Biochemist: The target is a MarR family transcriptional regulator from Alphaproteobacteria: MDNDKNNQPSKLNDPTLFTFFNEIGIIDQLARTAFERVLPKGLTVPQFSVLNHFVRLGGPRTPAQLANSFQVSRATMTNTLKRLDDAGFIVAERDPNDGRSKKIDITQSGRDIREVAVGSLMPLLAEMSTRFDLSAIATLIPTLQAVRIELDNSRELAGEVAARQKDQ

The starting minibinder is: SLAEAAAIVDRIKSSDEFDELVETFVDTYRARHGDDAAGDDAAFRAALRKIITFMAQVIVYLYGGDNDDYLDLLKRYVRRYLASQ

Predicted structure:
Amino acid sequence: MDNDKNNQPSKLNDPTLFTFFNEIGIIDQLARTAFERVLPKGLTVPQFSVLNHFVRLGGPRTPAQLANSFQVSRATMTNTLKRLDDAGFIVAERDPNDGRSKKIDITQSGRDIREVAVGSLMPLLAEMSTRFDLSAIATLIPTLQAVRIELDNSRELAGEVAARQKDQ
Amino acid sequence: SLAEAAAIVDRIKSSDEFDELVETFVDTYRARHGDDAAGDDAAFRAALRKIITFMAQVIVYLYGGDNDDYLDLLKRYVRRYLASQ
Repeated sequence: MDNDKNNQPSKLNDPTLFTFFNEIGIIDQLARTAFERVLPKGLTVPQFSVLNHFVRLGGPRTPAQLANSFQVSRATMTNTLKRLDDAGFIVAERDPNDGRSKKIDITQSGRDIREVAVGSLMPLLAEMSTRFDLSAIATLIPTLQAVRIELDNSRELAGEVAARQKDQ
Repeated sequence: SLAEAAAIVDRIKSSDEFDELVETFVDTYRARHGDDAAGDDAAFRAALRKIITFMAQVIVYLYGGDNDDYLDLLKRYVRRYLASQ
């Protein structure tokens, strides 16, 4: 086995951004997998998040408003909303004041399954709270938020770089 | 706001109902696992208060700041956690 990977980092800064994004991706996948094992069958984390949004903040909302609230593409949000609609957890109605937009709202079935989901998640979250160093995690939150804000402000960067490469 | 959520959690923590939840958990846990389960009483109660406080924080986050049912919700979720123990 290659022990060099476990001894010392040779340069702390060289892979830092790549390592940071890689750890976030792995943590996100592991957390989603854990949550979806206890969530009601077929309910994903994005679906739960949308239902929770309506319980916390109310509706109705348009797909554009939801995509913006969750910082995901319109296509991603449309897919999540379709799955929720197919399950009967939301309704989509044409806006009578704007025939091209739809108003999304949660159904009673959606409220009920969200309550089931919270009940399934709470024991898992309680166990995690005893195993994680929550104080250490809390010190990371400002840095994570700063990176999120910068990525949000720089959405055009990748497109600009790609365009330059093609123009060569 | 974060300040409003913290104030709500502080009120829950100082309530008689919170103390009753801790004692109910302790009593039920020991009835299932024996009187010696969980070791030192003071340490066990302190750990439970931390867990139940965390659950209150999650509930206030998930339901928002205008929900009058926080203690009833907390009681329900503490019971579910206890059932899993």

Structural biologist: Every structure here, and every gain, loss or tie, is computed rather than measured.

Biochemist: The first candidate carries p.Phe54Leu, p.Val58Ile and p.Leu62Phe, in binder helix 3. What do the original residues touch?

Structural biologist: Phe54 lies against target Leu125, Ala126 and Ser129, and Val58 against target Met122. Leu62 contacts target Val118 and shares a backbone hydrogen bond with Arg114. The candidate underperforms in silico and cannot be placed reliably, so the start remains the reference. All three stay hydrophobic, suggesting that shape matters too.

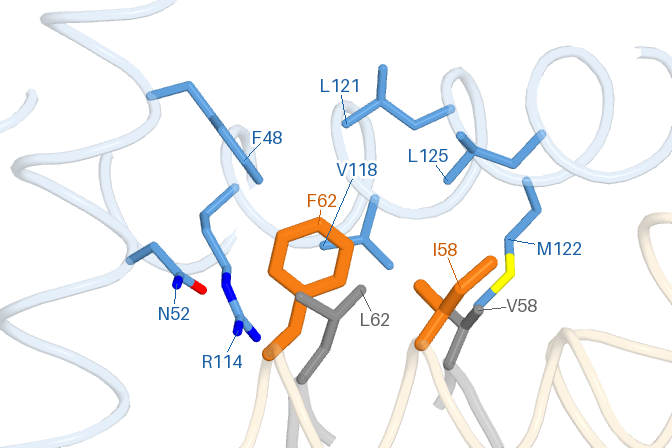
Edits p.Leu62Phe and p.Val58Ile near target Val118 and Met122, with old side chains gray, new ones orange and target residues blue. In every panel, a dashed line is a polar contact in that particular model; the description keeps to bonds found in a majority of the models.

Biochemist: What about p.Phe54Trp, p.Val58Tyr and p.Leu62Pro, at those same contacts?

Structural biologist: Predicted affinity decreases sharply, and no dependable complex emerges. Larger rings may crowd the interface, and proline may distort the helix.

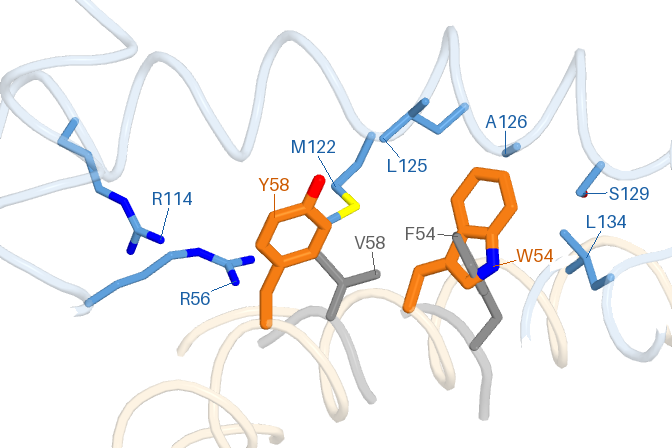
Edits p.Phe54Trp and p.Val58Tyr near target Met122, Leu125 and Ser129.

Biochemist: And p.Met55Ile, p.Val58Leu and p.Arg80Ala?

Structural biologist: Met55 touches target Met122 and Ala126, Val58 touches Met122, and Arg80, in helix 4, hydrogen-bonds to the target's Gly119 backbone. This candidate outperforms in silico and becomes the reference. Ile55 keeps both partners and Leu58 adds Leu125, while Ala80 merely grazes Pro123 and binder Ile59 loosens from Met122. Fuller hydrophobic packing may outweigh the lost bond.

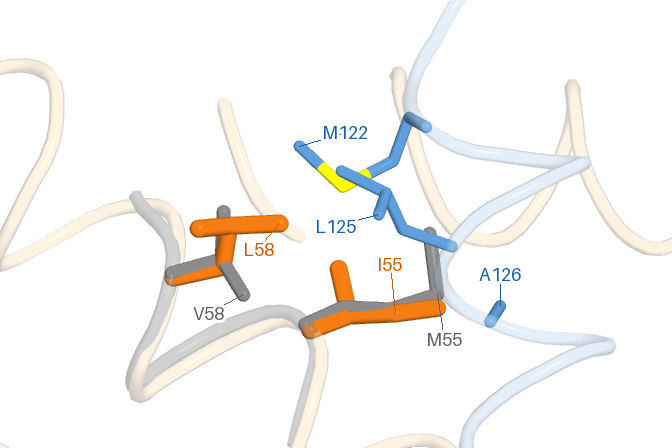
Edits p.Met55Ile and p.Val58Leu beside target Met122, Leu125 and Ala126.

Biochemist: How do p.Leu62Glu, p.Tyr63Arg and p.Ala80Leu fare?

Structural biologist: Leu62 meets target Arg114 and Val118, Tyr63 hydrogen-bonds to target Glu115, and Ala80 skims Pro123. The edits are expected to reduce affinity greatly, with no credible pose. The new charges look complementary to Arg114 and Glu115, but probably cannot replace nonpolar contact.

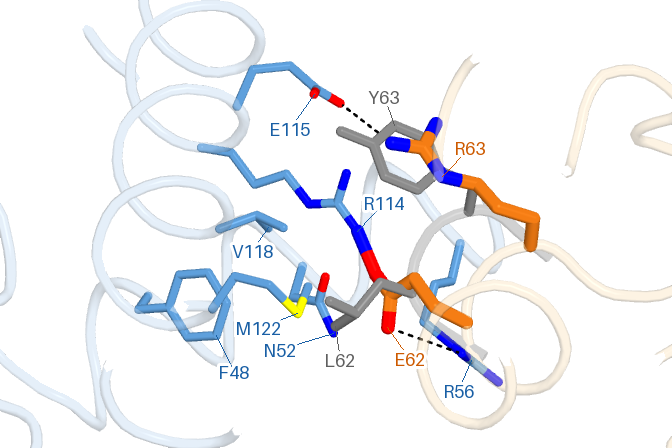
Edits p.Leu62Glu and p.Tyr63Arg near target Arg114, Glu115 and Val118.

Biochemist: Suppose p.Leu62Glu comes with p.Tyr77Trp and p.Ser84Ile.

Structural biologist: Tyr77 covers target Val118, Gly119 and Met122 and hydrogen-bonds to Glu115; Ser84 brushes target Pro123. The set is predicted to be very harmful, and placement is uncertain. The recurring glutamate is a suspect, though tryptophan may also be too bulky.

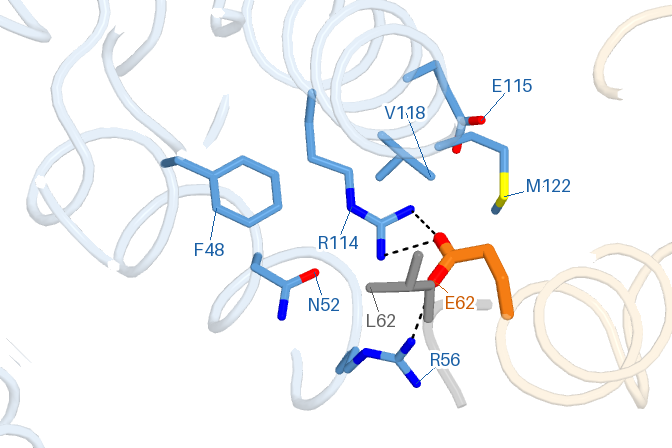
Edit p.Leu62Glu near target Arg114 and Val118.

Biochemist: What happens with p.Ile59Thr and p.Ala83Asp?

Structural biologist: Ile59 only grazes target Met122, and Ala83 has no lasting partner. The pair is predicted to strengthen binding, giving a new reference. Neither position gains a contact. Binder Ala80 and Ser84 settle against target Pro123, while Tyr63 loses packing with target Glu115 and Tyr81 its hydrogen bond to target Glu127. These shifts offer no clear explanation.

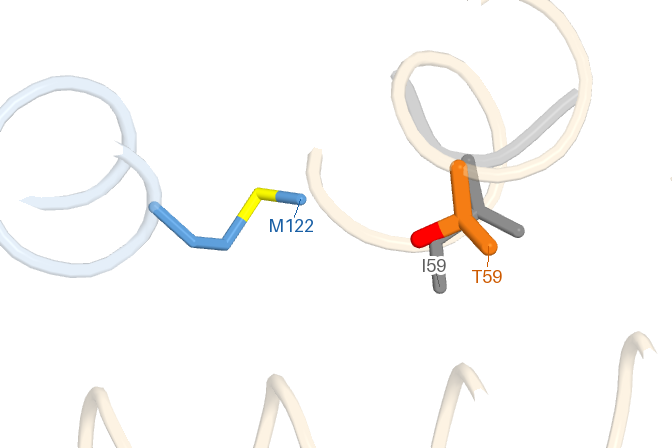
Edit p.Ile59Thr beside target Met122.

Biochemist: And p.Ile51Val, p.Gly65Glu and p.Tyr70His?

Structural biologist: Ile51, in helix 3, touches target Thr130; Gly65 in a loop and Tyr70 in helix 4 make no steady contact. Predicted affinity increases, and this becomes the reference. Val51 meets both Ala126 and Thr130, while the other two stay unengaged. Binder Tyr63 and Tyr81 recover their lost interactions as Ala80 and Ser84 ease off Pro123. The smaller valine may seat better, but its effect is not isolated.

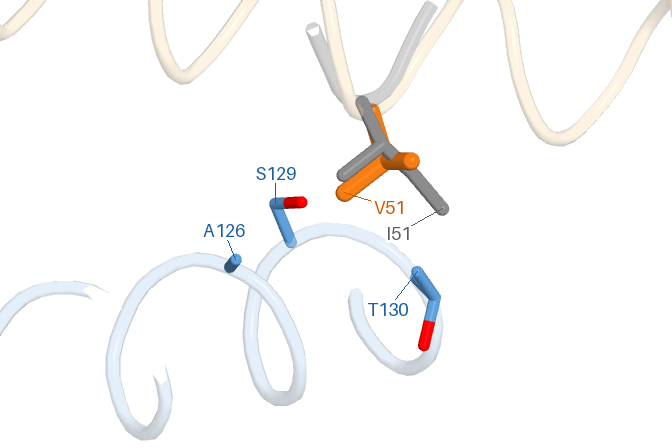
Edit p.Ile51Val beside target Ala126 and Thr130.

Biochemist: Take p.Leu62Asp, p.Arg76Phe and p.Tyr81Glu.

Structural biologist: Leu62 rests on target Val118, Arg76 skims Glu115, and Tyr81 spans target Pro123, Ala126 and Glu127, hydrogen-bonding to the last. The candidate underperforms badly in silico, without a trustworthy pose. Carboxylates suit nonpolar patches poorly, and Glu81 could repel Glu127.

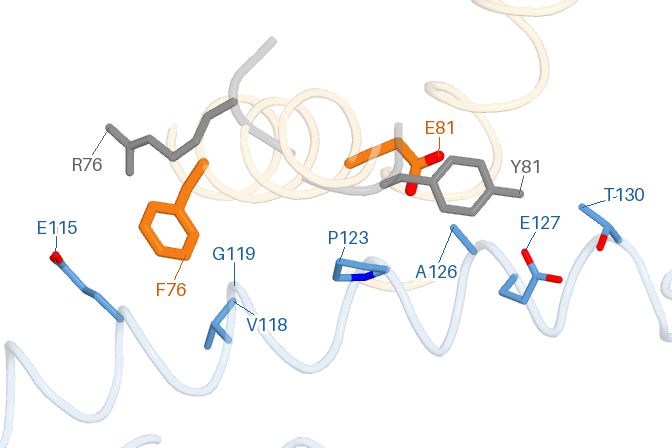
Edits p.Tyr81Glu and p.Arg76Phe near target Glu115, Pro123 and Glu127.

Biochemist: What of p.Leu58Met, p.Tyr61Lys and p.Tyr77Asn?

Structural biologist: Leu58 touches target Met122 and Leu125, Tyr61 leans on target Arg56 with a backbone hydrogen bond, and Tyr77 covers Val118, Gly119 and Met122. The edits are predicted to weaken binding. Met58 and Asn77 retain only Met122, and Lys61 brings positive charge near Arg56. Repulsion and thinner packing plausibly both contribute.

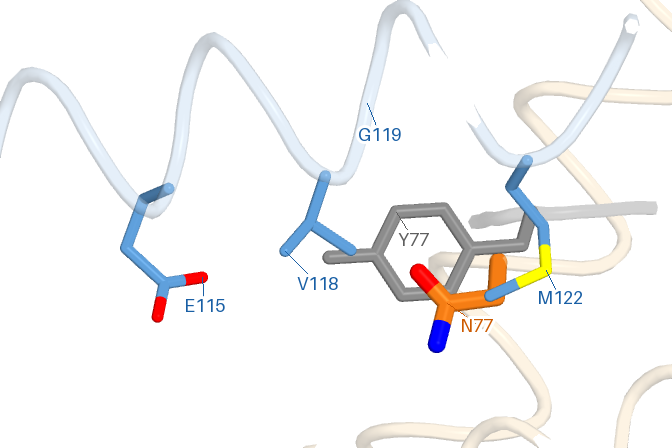
Edit p.Tyr77Asn near target Val118, Gly119 and Met122.

Biochemist: And p.Thr59Val, p.Arg76Ala and p.Ala80Glu?

Structural biologist: All are marginal contacts: Thr59 with target Met122, Arg76 with Glu115, Ala80 with Gly119 and Pro123. The set is predicted to be harmful. Val59 and Glu80 remain marginal, Ala76 touches nothing steadily, and binder Tyr77 loses Gly119. Making the binder more negative near target Glu115 may be the cost.

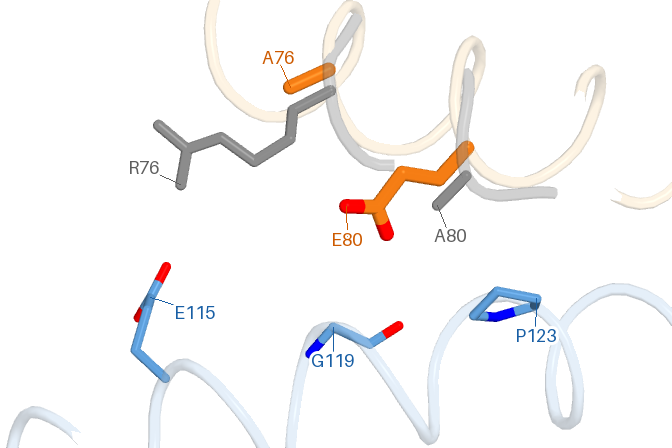
Edits p.Ala80Glu and p.Arg76Ala near target Glu115, Gly119 and Pro123.

Biochemist: How about p.Ser1Gly, p.Thr59Ile and p.Ala80Leu?

Structural biologist: Ser1 has no target partner, and the other two have those same glancing contacts. The edits are predicted to be harmless, and the reference stays. Contacts are unchanged, so these positions seem to tolerate extra hydrophobic bulk without using it.

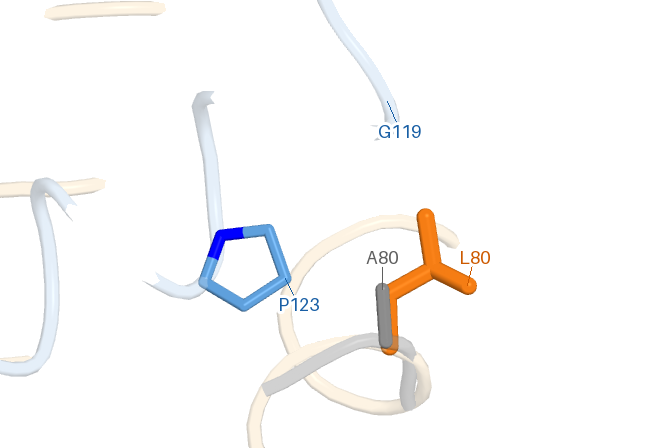
Edit p.Ala80Leu near target Gly119 and Pro123.

Biochemist: Consider p.Leu58Gln, p.Tyr61Phe and p.Tyr77Leu.

Structural biologist: Leu58 and Tyr77 share target Met122, and Tyr61 meets target Arg56. Predicted affinity holds about level, so the reference stands. Phe61 preserves the Arg56 interactions, suggesting the hydroxyl is dispensable. Gln58 loses Leu125 and Leu77 loses Gly119. Binder Val51 also lets go, but new contacts, including binder Phe54 with target Leu134, may compensate.

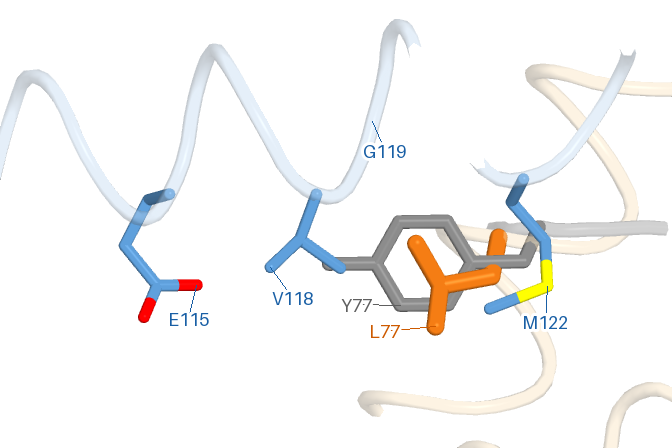
Edit p.Tyr77Leu near target Val118 and Met122.

Biochemist: What about p.Phe54Met, p.Leu62Pro and p.Tyr63Arg?

Structural biologist: Phe54 sits against target Leu125, Ala126 and Ser129, Leu62 against Val118, and Tyr63 against Glu115. Predicted affinity decreases steeply, and the binder has no reliable position. Proline may disrupt the backbone that bonds to target Arg114.

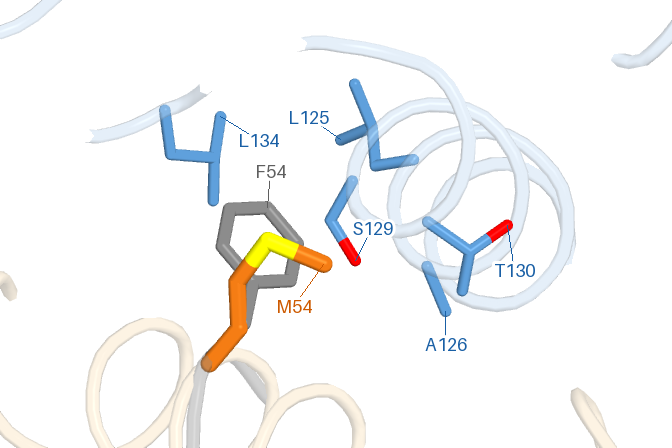
Edit p.Phe54Met, laid onto the reference pose, near target Leu125, Ala126 and Ser129.

Biochemist: And p.Phe54Met with p.Leu58Thr?

Structural biologist: Both original residues touch target Leu125. The pair is expected to reduce affinity. Met54 keeps the ring's partners and adds target Leu134, but Thr58 reaches only Met122. Binder Val51 loses Thr130, and Tyr81 its Glu127 bond. The loss may reflect looser overall seating.

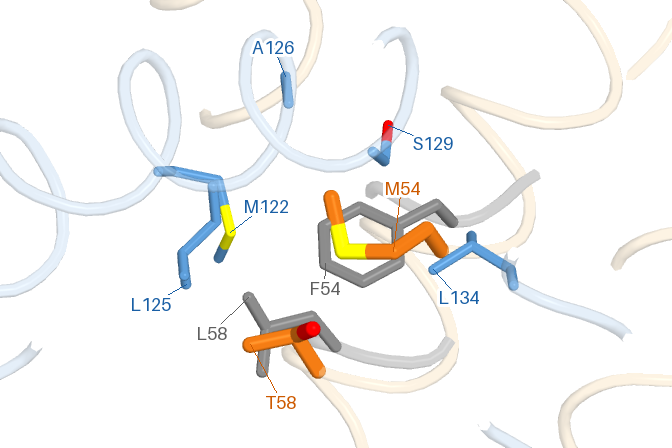
Edits p.Phe54Met and p.Leu58Thr near target Met122, Leu125 and Leu134.

Biochemist: How do p.Phe54Glu, p.Tyr61Arg and p.Tyr63Trp compare?

Structural biologist: They replace the rings meeting target Leu125, Arg56 and Glu115, respectively. The candidate is predicted to weaken binding severely, leaving no convincing complex. Glu54 would put charge on a nonpolar patch, and Arg61 could repel Arg56.

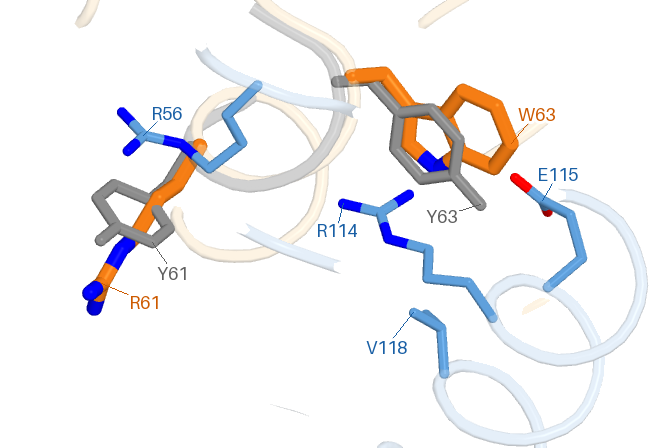
Edits p.Tyr63Trp and p.Tyr61Arg, laid onto the reference pose, near target Arg56 and Glu115.

Biochemist: And p.Phe54Asn with p.Leu62Lys?

Structural biologist: Phe54 covers target Leu125, and Leu62 covers Val118. The pair is predicted to be very harmful, and the pose is unresolved. Both patches probably suffer from polar partners, and lysine may also repel target Arg114.

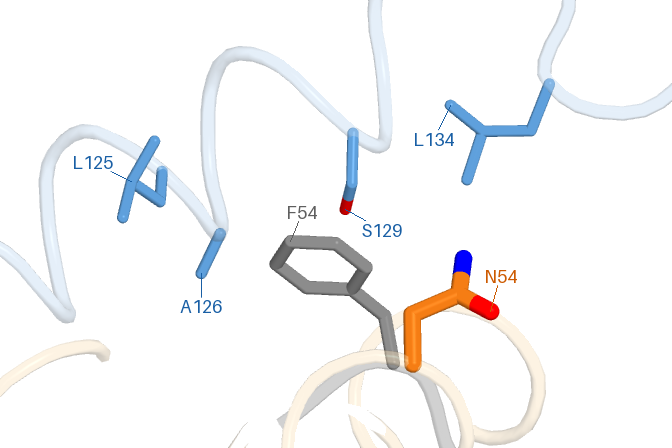
Edit p.Phe54Asn, laid onto the reference pose, near target Leu125, Ala126 and Ser129.

Biochemist: What do p.Phe54Ala and p.Tyr81Phe do?

Structural biologist: Phe54 contacts target Leu125, Ala126 and Ser129, while Tyr81 hydrogen-bonds to Glu127. Predicted affinity decreases substantially. Ala54 only brushes Ser129 and Leu134, and binder Ile55 loses target Met122. Phe81 keeps its packing but lacks the bond. The missing ring at 54 is the likelier cause, though the edits are not separated.

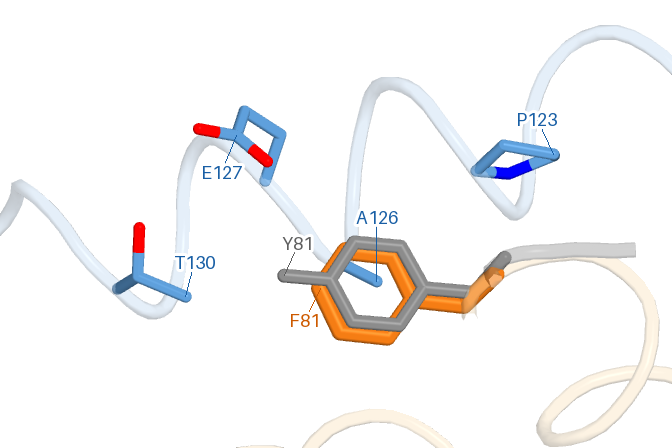
Edit p.Tyr81Phe near target Pro123, Ala126 and Glu127.

Biochemist: Which design is best overall?

Structural biologist: The one combining p.Ile51Val, p.Met55Ile, p.Val58Leu, p.Ile59Thr, p.Gly65Glu, p.Tyr70His, p.Arg80Ala and p.Ala83Asp. It far outperforms the start in silico, with a confidently modelled interface: SLAEAAAIVDRIKSSDEFDELVETFVDTYRARHGDDAAGDDAAFRAALRKVITFIAQLTVYLYGEDNDDHLDLLKRYVRAYLDSQ

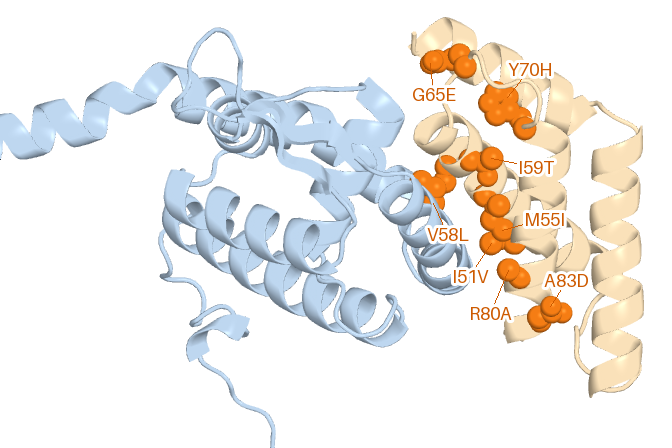
The final complex, with the target pale blue, the binder pale orange and side chains that differ from the start as orange spheres.

Biochemist: So what does this target want?

Structural biologist: The predictions favor a hydrophobic face on binder helix 3: Val51, Phe54, Ile55 and Leu58 against the target stretch from Met122 to Thr130, and Leu62 against Val118. Every candidate altering Phe54 or Leu62 fares worse, although always with accompanying edits.

Around that core, they favor an aromatic ring at binder 61 beside target Arg56, a hydrophobic side chain at 77 over Val118 and Met122, and tyrosines at 63 and 81 bonding to target Glu115 and Glu127. Binder positions 59 and 80 look more forgiving. They disfavor small or polar residues at 54, charge or proline at 62, positive charge facing Arg56, and added negative charge near the target's glutamates.